The target is the toxin RelE3 from Gammaproteobacteria, and the binder is an antibody Fv with a heavy chain (H:) and a light chain (L:).

Target sequence: MATVVYSARALDHLEQAFAFLRRENPRAARESVVAIRSAATLLAAHPLAGRRLHGDIRELVISFGQTGYVALYRFVPARQEIRILAIRHQRELHYRP

Starting design: VH: QVQLVQSGAEVKKPGSSVKVSCKASGGSISNEAISWVRQAPGQGLEWMGWIFPVFGLANYAQKFQGRVIITADESSNTAYMELNSLKSEDTAVYYCAKKLVVPSPRTGGYDYVGFDIWGQGTMVTVSS VL: DIVLTQTPLSLPVSLGDQASISCRSSQSLVDDDGDSRLHWYLQKPGQSPKLLIYKASNRFSGVPDRFSGSGSGTDFTLKISRVEAEDLGVYFCSQDLRYRVTTFGAGTKLELK

All structures and binding effects described here are computed expectations from a structure prediction model, and real binding may differ. Residues are numbered sequentially along each chain, not by an antibody scheme.

The first step is a single replacement in the third light-chain loop, L:Y99->E. It is predicted to reduce affinity for the target sharply, so the working design stays as it was. Before the change, L:Y99 packs on target A8, R9 and D12. With glutamate there, the model no longer settles on a reliable placement, and no new contacts can be read. One likely factor is charge: glutamate brings a negative group towards acidic target D12 and gives up the tyrosine ring.

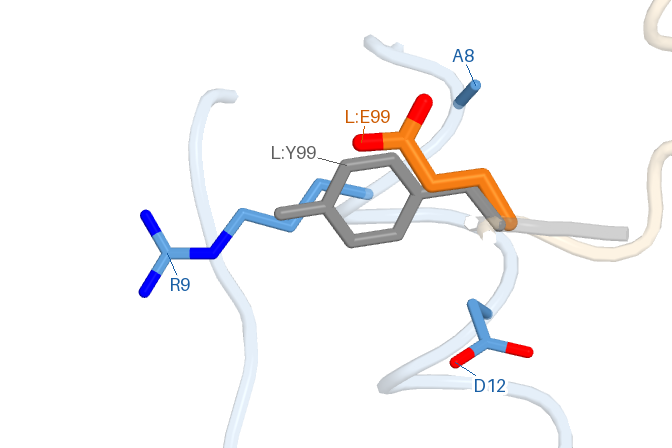
Close-up of L:Y99->E, with the old side chain in gray, the new one in orange and target residues A8, R9 and D12 in blue. These views use one predicted model apiece and draw its polar contacts as dashes; the discussion ignores those that don't recur across predictions.

The next step is H:L57->F, in the second heavy-chain loop. In summary, it is a large predicted setback, and the working design is retained. H:L57 packs on target Y6 and L11, a greasy patch where a strand meets a helix. Phenylalanine is also hydrophobic, so polarity cannot be the problem; its greater bulk may be. The complex is not placed confidently, which leaves that reading untested.

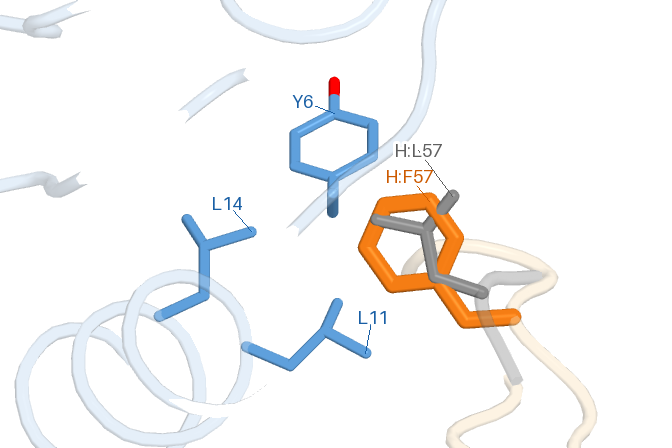
Close-up of H:L57->F beside target residues Y6, L11 and L14.

Three heavy-chain replacements come together in the following step: H:S30->Y, H:F55->M and H:Y110->H. The combination is computed to be strongly unfavorable for binding, and it is not carried forward. H:S30 had no steady contact to lose. H:F55 packs on target L14, F18, V33 and I36, while H:Y110 packs on target R23 and hydrogen-bonds to it. Methionine at 55 gives up an aromatic ring in a hydrophobic site, which may contribute, but the three effects cannot be separated and the variant's pose is unreliable.

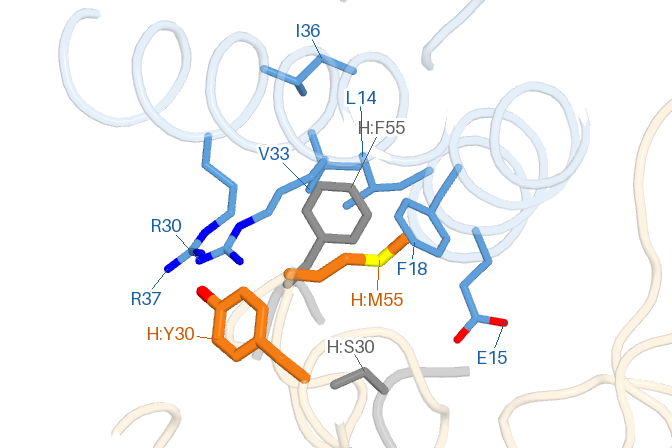
Close-up of H:F55->M and H:S30->Y, with target residues L14, E15, F18, R30, V33, I36 and R37.

This step combines H:S30->H, H:N31->W and H:Y110->W. Benchmarked against the working design, the variant is predicted to rank much lower for binding, and the working design stands. H:N31, in the first heavy-chain loop, packs on target R22 and hydrogen-bonds to it; H:Y110 does the same with target R23. Tryptophan cannot reproduce asparagine's amide chemistry at 31, and two large rings may be hard to accommodate together. With no dependable pose, the contacts cannot show which replacement matters most.

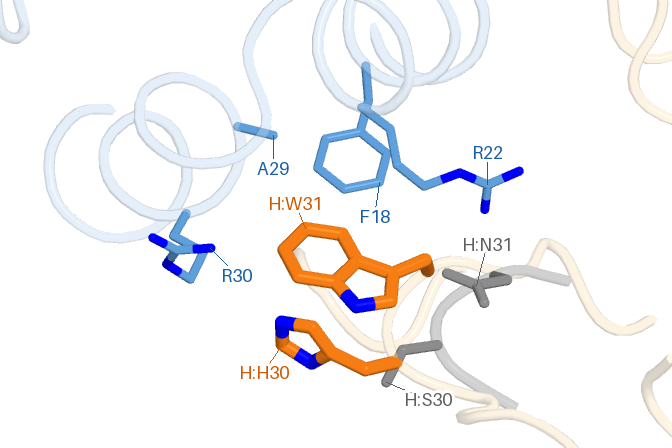
Close-up of H:N31->W and H:S30->H near target residues F18, R22, A29 and R30.

H:A33->R, H:Y110->W and L:R100->Y form the next step. The triple variant's modelled grip on the target is much looser than before, so it is set aside. H:A33 only grazes target E15. L:R100 forms salt bridges with target D12 and E15, and H:Y110 holds its contacts with target R23. Tyrosine at L:100 carries no positive charge to pair with the two acids, a plausible cost. The model offers no trustworthy arrangement for any of the three new side chains.

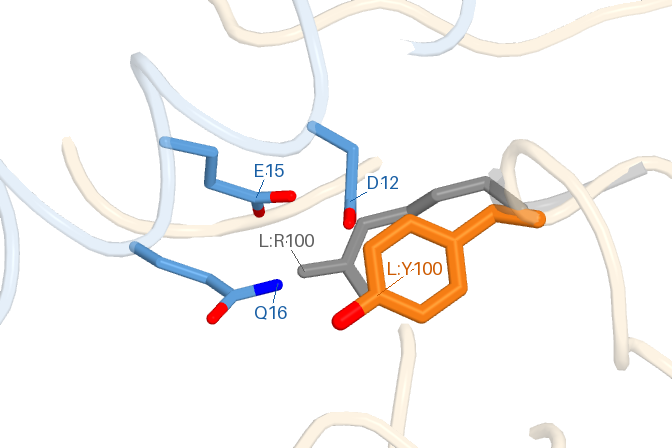
Close-up of L:R100->Y, laid onto the earlier design's pose, with target residues D12, E15 and Q16.

A single replacement follows at the centre of the second heavy-chain loop: H:F55->I. Adding it should make binding tighter, according to the prediction, and the result becomes the new working design. Isoleucine keeps the packing on target L14 and V33 but gives up F18 and I36. In exchange it packs on target R37, and its backbone hydrogen-bonds to that residue. Nearby, H:F52 gains target L11, H:V54 gains target R30, and framework residue H:E74 forms a salt bridge with target R30. A smaller, still hydrophobic side chain probably lets the loop sit better here.

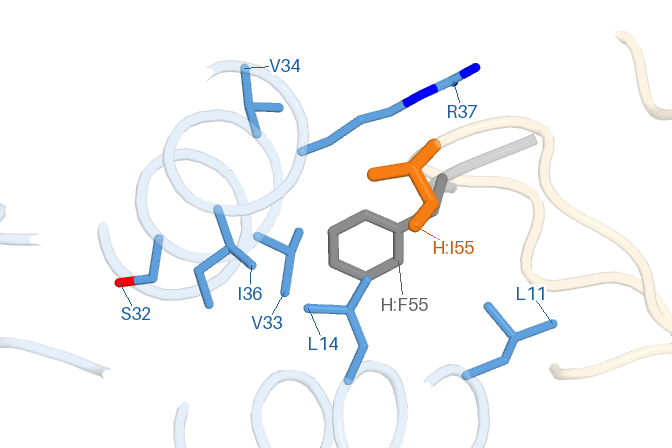
Close-up of H:F55->I beside target residues L11, L14, S32, V33, V34, I36 and R37.

The next step joins H:V54->T, H:R106->E and L:R100->K. The set is predicted to reduce affinity for the target by a large margin, and the working design is kept. H:V54 packs on target F18 and R30, H:R106 lies close to the like-charged target R96, and L:R100 pairs with target D12 and E15. Glutamate should ease the repulsion at R96, and lysine keeps the positive charge at L:100. Threonine's added polarity beside F18 may hurt, but the pose is too uncertain to assign the loss.

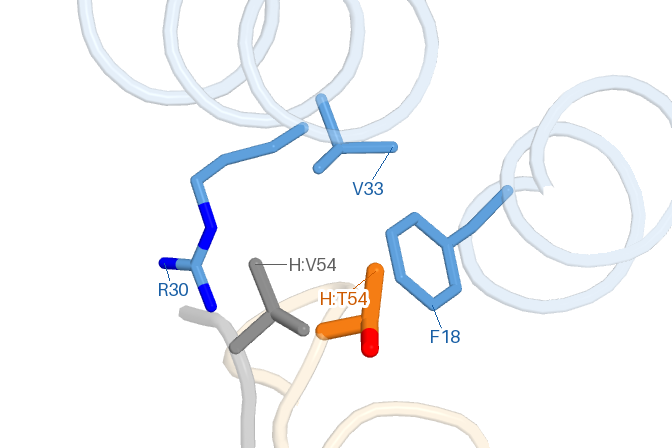
Close-up of H:V54->T, laid onto the earlier design's pose, with target residues F18, R30 and V33.

H:N31->F, H:Y110->M and L:Y99->R are then made together. In summary, this is a predicted improvement, and it is carried forward. H:F31 keeps the backbone hydrogen bond to target R22 and now packs on target F18, R22 and P26. H:M110 packs on target R22 and R23 and forms a backbone-to-backbone hydrogen bond with target A19. L:R99 hydrogen-bonds to the backbone of target P97, although it sits near like-charged R9. H:E32 also gains a salt bridge with target R22, while H:W50 and H:F52 lose some packing. The added aromatic surface at H:31 is a likely help, but no single replacement can be credited.

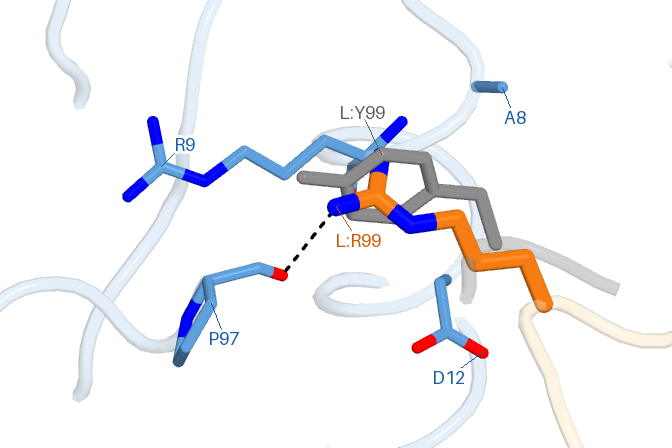
Close-up of L:Y99->R near target residues A8, R9, D12 and P97.

The next replacement, H:Y112->L, stands alone in the third heavy-chain loop. It is computed to be unfavorable for binding, and the working design does not change. H:Y112 packs on target A19 and hydrogen-bonds to target R22. Leucine packs on target E15 and Q16 instead, and its side chain cannot hydrogen-bond, which probably explains part of the loss. The whole pose shifts as well: H:F31 trades target P26 for A29, R30 and V33, while H:V54 loses R30 and H:I55 loses E15.

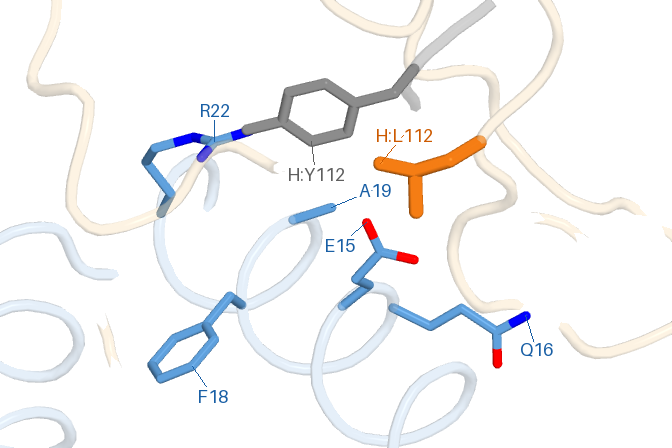
Close-up of H:Y112->L with target residues E15, Q16, F18, A19 and R22.

A very small change is tried next, H:A33->S in the first heavy-chain loop. Benchmarked against the working design, the variant is predicted to rank far lower for binding, and it is dropped. Alanine has no steady contact with the target, and serine only brushes target E15. H:M110 gains packing on target A19, while H:I55 loses its packing on target E15. These shifts look too small to account for so large a drop, and the contacts leave it unexplained.

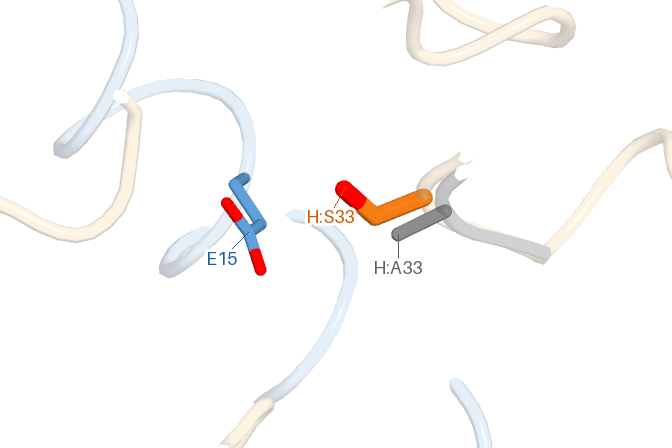
Close-up of H:A33->S beside target residue E15.

H:L57->I, H:Y112->K and L:D32->N make up the following step. The variant's modelled grip on the target is far looser than before, and the working design remains in place. H:I57 keeps target Y6 and L11 but loses R37. H:K112 packs on target E15 and A19 without the former hydrogen bond to target R22; placing a positive charge near that arginine may be costly. L:N32 makes only marginal contact with target P97, where L:D32 had grazed R96. The pose moves, and H:F31 loses its backbone hydrogen bond to target R22.

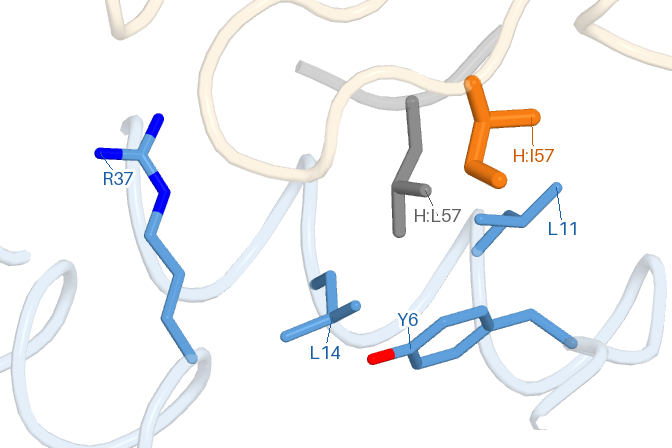
Close-up of H:L57->I with target residues Y6, L11, L14 and R37.

The next trio is H:V54->I, H:I55->T and H:S104->T. Adding it should make binding much weaker, by the model's estimate, so it is not adopted. H:I54 keeps valine's packing on target F18 and R30. H:T55, by contrast, has only faint contact with target L14, V33 and R37, and the backbone hydrogen bond to R37 is gone. Threonine is more polar than isoleucine, a plausible mismatch with this hydrophobic site. H:T104 has no steady contact, and neighbouring H:P103 loses its packing on target R23.

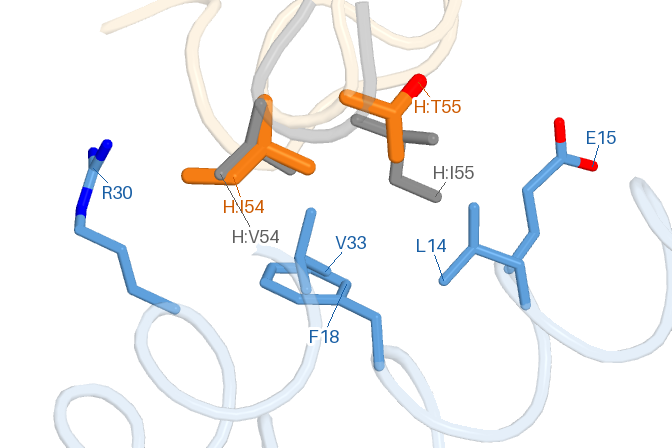
Close-up of H:I55->T and H:V54->I near target residues L14, E15, F18, R30 and V33.

H:I55->V, H:N59->G and H:P103->A are tested together. The combination is predicted to reduce affinity for the target greatly, and the working design is unchanged. H:V55 has only light contact with target Y6, L11, L14 and I36. H:G59 drops asparagine's marginal contact with target A8 and L11, and H:A103 loses proline's packing on target R23. All three new side chains are smaller, so lost contact surface is a reasonable inference. The pose also shifts, and a new backbone hydrogen bond from H:P53 to target R37 does not make up the difference.

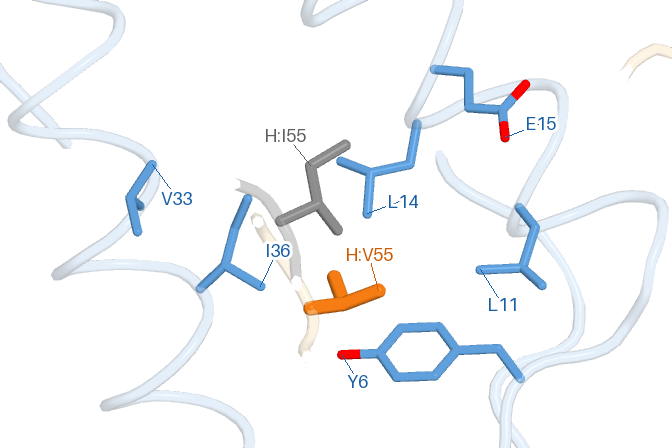
Close-up of H:I55->V beside target residues Y6, L11, L14, E15, V33 and I36.

This step brings H:F52->Q, H:V54->I and H:Y112->H. In summary, the set is a large predicted setback and goes no further. H:Q52 still packs on target F18 but no longer on E15. H:I54 again keeps F18 and R30. H:H112 retains the hydrogen bond to target R22 but not the packing on target A19. Replacing the phenylalanine at 52 with a polar side chain probably weakens the hydrophobic contact, though its share of the loss is unknown.

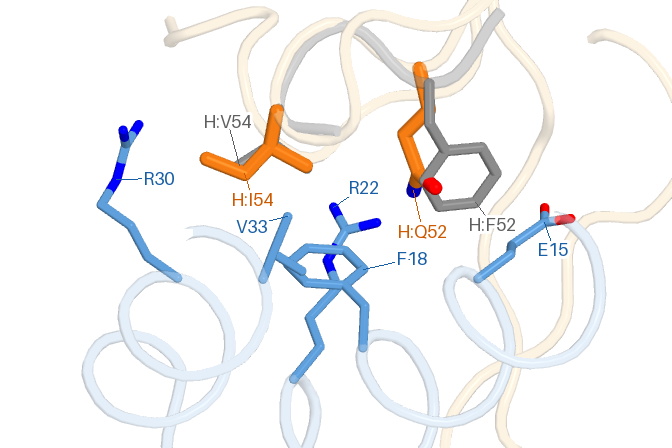
Close-up of H:V54->I and H:F52->Q with target residues E15, F18, R22, R30 and V33.

H:I55->M, H:R106->K and H:G108->D come next. The trio is computed to be strongly unfavorable for binding, leaving the working design as it stands. H:I55 had packed on target L14, E15 and V33, with its backbone bonded to R37. Lysine at 106 keeps a positive charge near target R96, and aspartate at 108 would bring a negative charge towards target R23. Methionine's longer, more flexible side chain may suit the site at 55 poorly, but the uncertain pose supports no firm explanation.

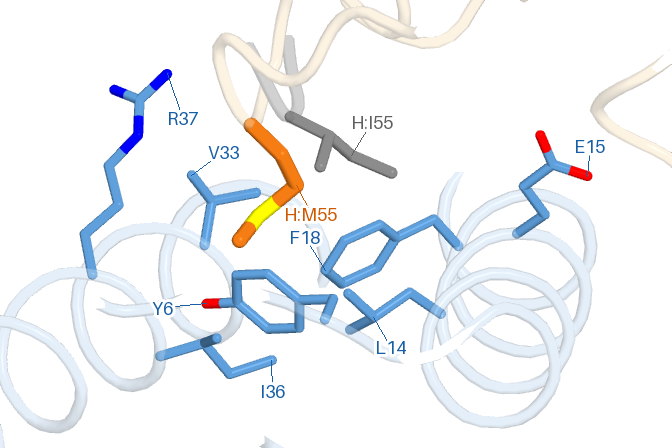
Close-up of H:I55->M near target residues Y6, L14, E15, F18, V33, I36 and R37.

The next step replaces three residues: H:W50->H, H:G108->P and L:R98->S. Benchmarked against the working design, the variant is predicted to rank higher for binding, and it becomes the new working design. H:W50 had no steady contact left; H:H50 packs on target E15 and hydrogen-bonds to it. H:P108 packs on target F20, where glycine had only grazed R23. L:S98 just touches target D12. H:R106 also no longer sits close to target R96. A polar partner for acidic E15 is a likely benefit, but the three replacements were never separated.

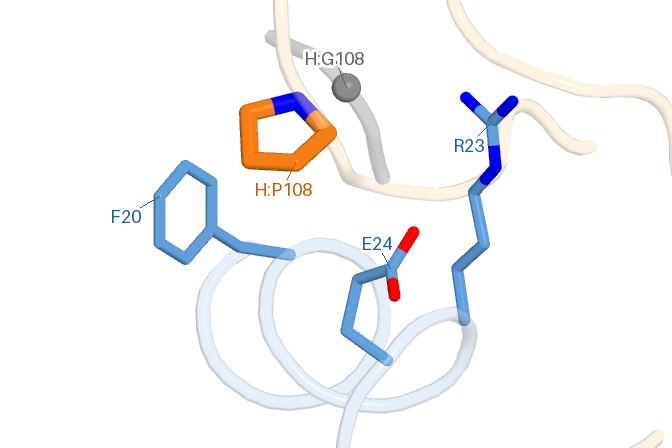
Close-up of H:G108->P with target residues F20, R23 and E24.

H:L57->R, H:V101->I and H:P103->G follow. The variant's modelled grip on the target is much looser than before, and the working design is kept. H:L57 packs on target Y6, L11 and R37, H:V101 on target R22, and H:P103 on target R23. Arginine at 57 would put a positive charge in a largely hydrophobic patch beside target R37, a likely penalty. Glycine at 103 also has no side chain to pack, but the model gives no dependable pose from which to divide the blame.

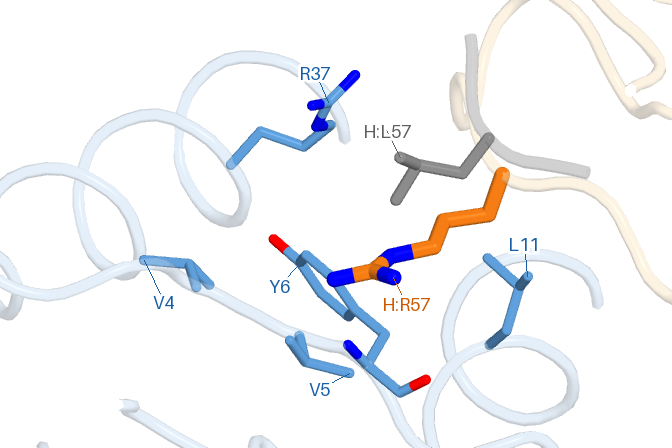
Close-up of H:L57->R, laid onto the earlier design's pose, with target residues V4, V5, Y6, L11 and R37.

The final step restores three starting residues at once: H:F31->N, H:I55->F and H:M110->Y. Adding them should make binding much weaker, the prediction suggests, and they are rejected. The working design has H:F31 on target F18, R22 and P26, H:I55 on target L14, E15 and V33, and H:M110 on target R22 and R23. Asparagine gives up aromatic surface at 31, a plausible loss. The pose is again unreliable, so the individual contributions stay unknown.

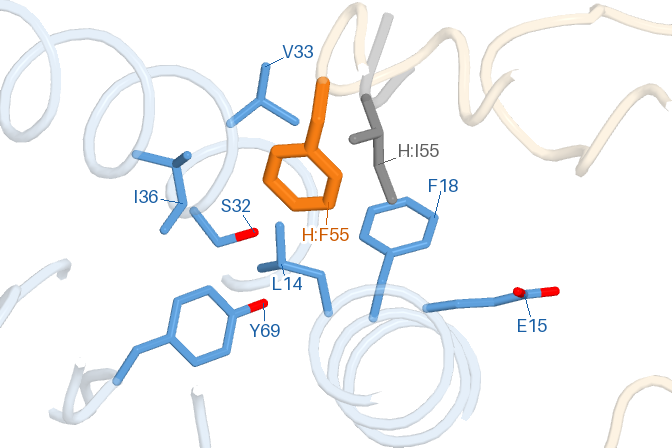
Close-up of H:I55->F beside target residues L14, E15, F18, S32, V33, I36 and Y69.

The best design overall is therefore the one carrying H:F31, H:H50, H:I55, H:P108, H:M110, L:S98 and L:R99. It is predicted to bind far better than the starting design.

Final design: VH: QVQLVQSGAEVKKPGSSVKVSCKASGGSISFEAISWVRQAPGQGLEWMGHIFPVIGLANYAQKFQGRVIITADESSNTAYMELNSLKSEDTAVYYCAKKLVVPSPRTPGMDYVGFDIWGQGTMVTVSS VL: DIVLTQTPLSLPVSLGDQASISCRSSQSLVDDDGDSRLHWYLQKPGQSPKLLIYKASNRFSGVPDRFSGSGSGTDFTLKISRVEAEDLGVYFCSQDLSRRVTTFGAGTKLELK

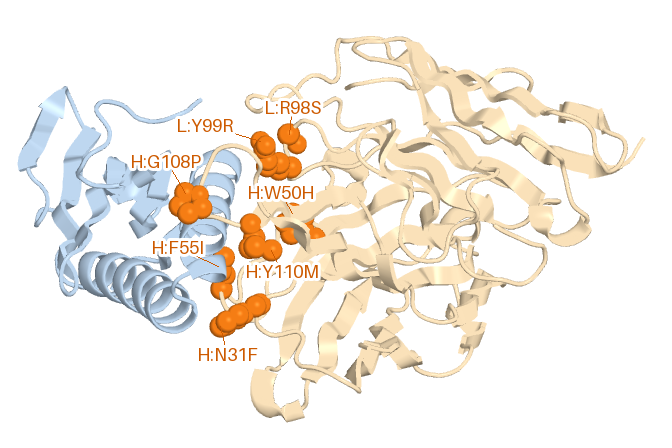
The whole final complex, with the target in pale blue, the binder in pale orange and the side chains that differ from the start as orange spheres.

The predictions favor a binder that lays its second heavy-chain loop across the target's helices. Position H:55 wants isoleucine: alone, it improves on phenylalanine, while valine, threonine and methionine appear only in losing combinations. H:57 favors leucine against target Y6 and L11; phenylalanine fails there on its own, and isoleucine and arginine fail in company. H:52 and H:54 supply hydrophobic packing around target F18. Isoleucine at H:54 keeps valine's contacts, so its losses may come from its companions.

Around target R22, the favored pattern is an aromatic residue at H:31, an acid at H:32 and tyrosine at H:112. Leucine at H:112 is worse on its own; lysine and histidine there are tested only in losing sets. Acidic H:E74 complements target R30, and H:H50 offers a polar partner to target E15. Methionine at H:110 and proline at H:108 belong to improved sets, but their separate value is unproven.

On the light chain, L:R100 remains near target A8 and D12, and both of its replacements sit in losing combinations. L:99 tolerates arginine in a winning set, whereas glutamate alone is strongly disfavored. The main things to avoid are negative charge at L:99, extra bulk or charge at H:57, and polar side chains at H:55. Even serine at H:33 is strongly disfavored, for reasons the contacts do not reveal.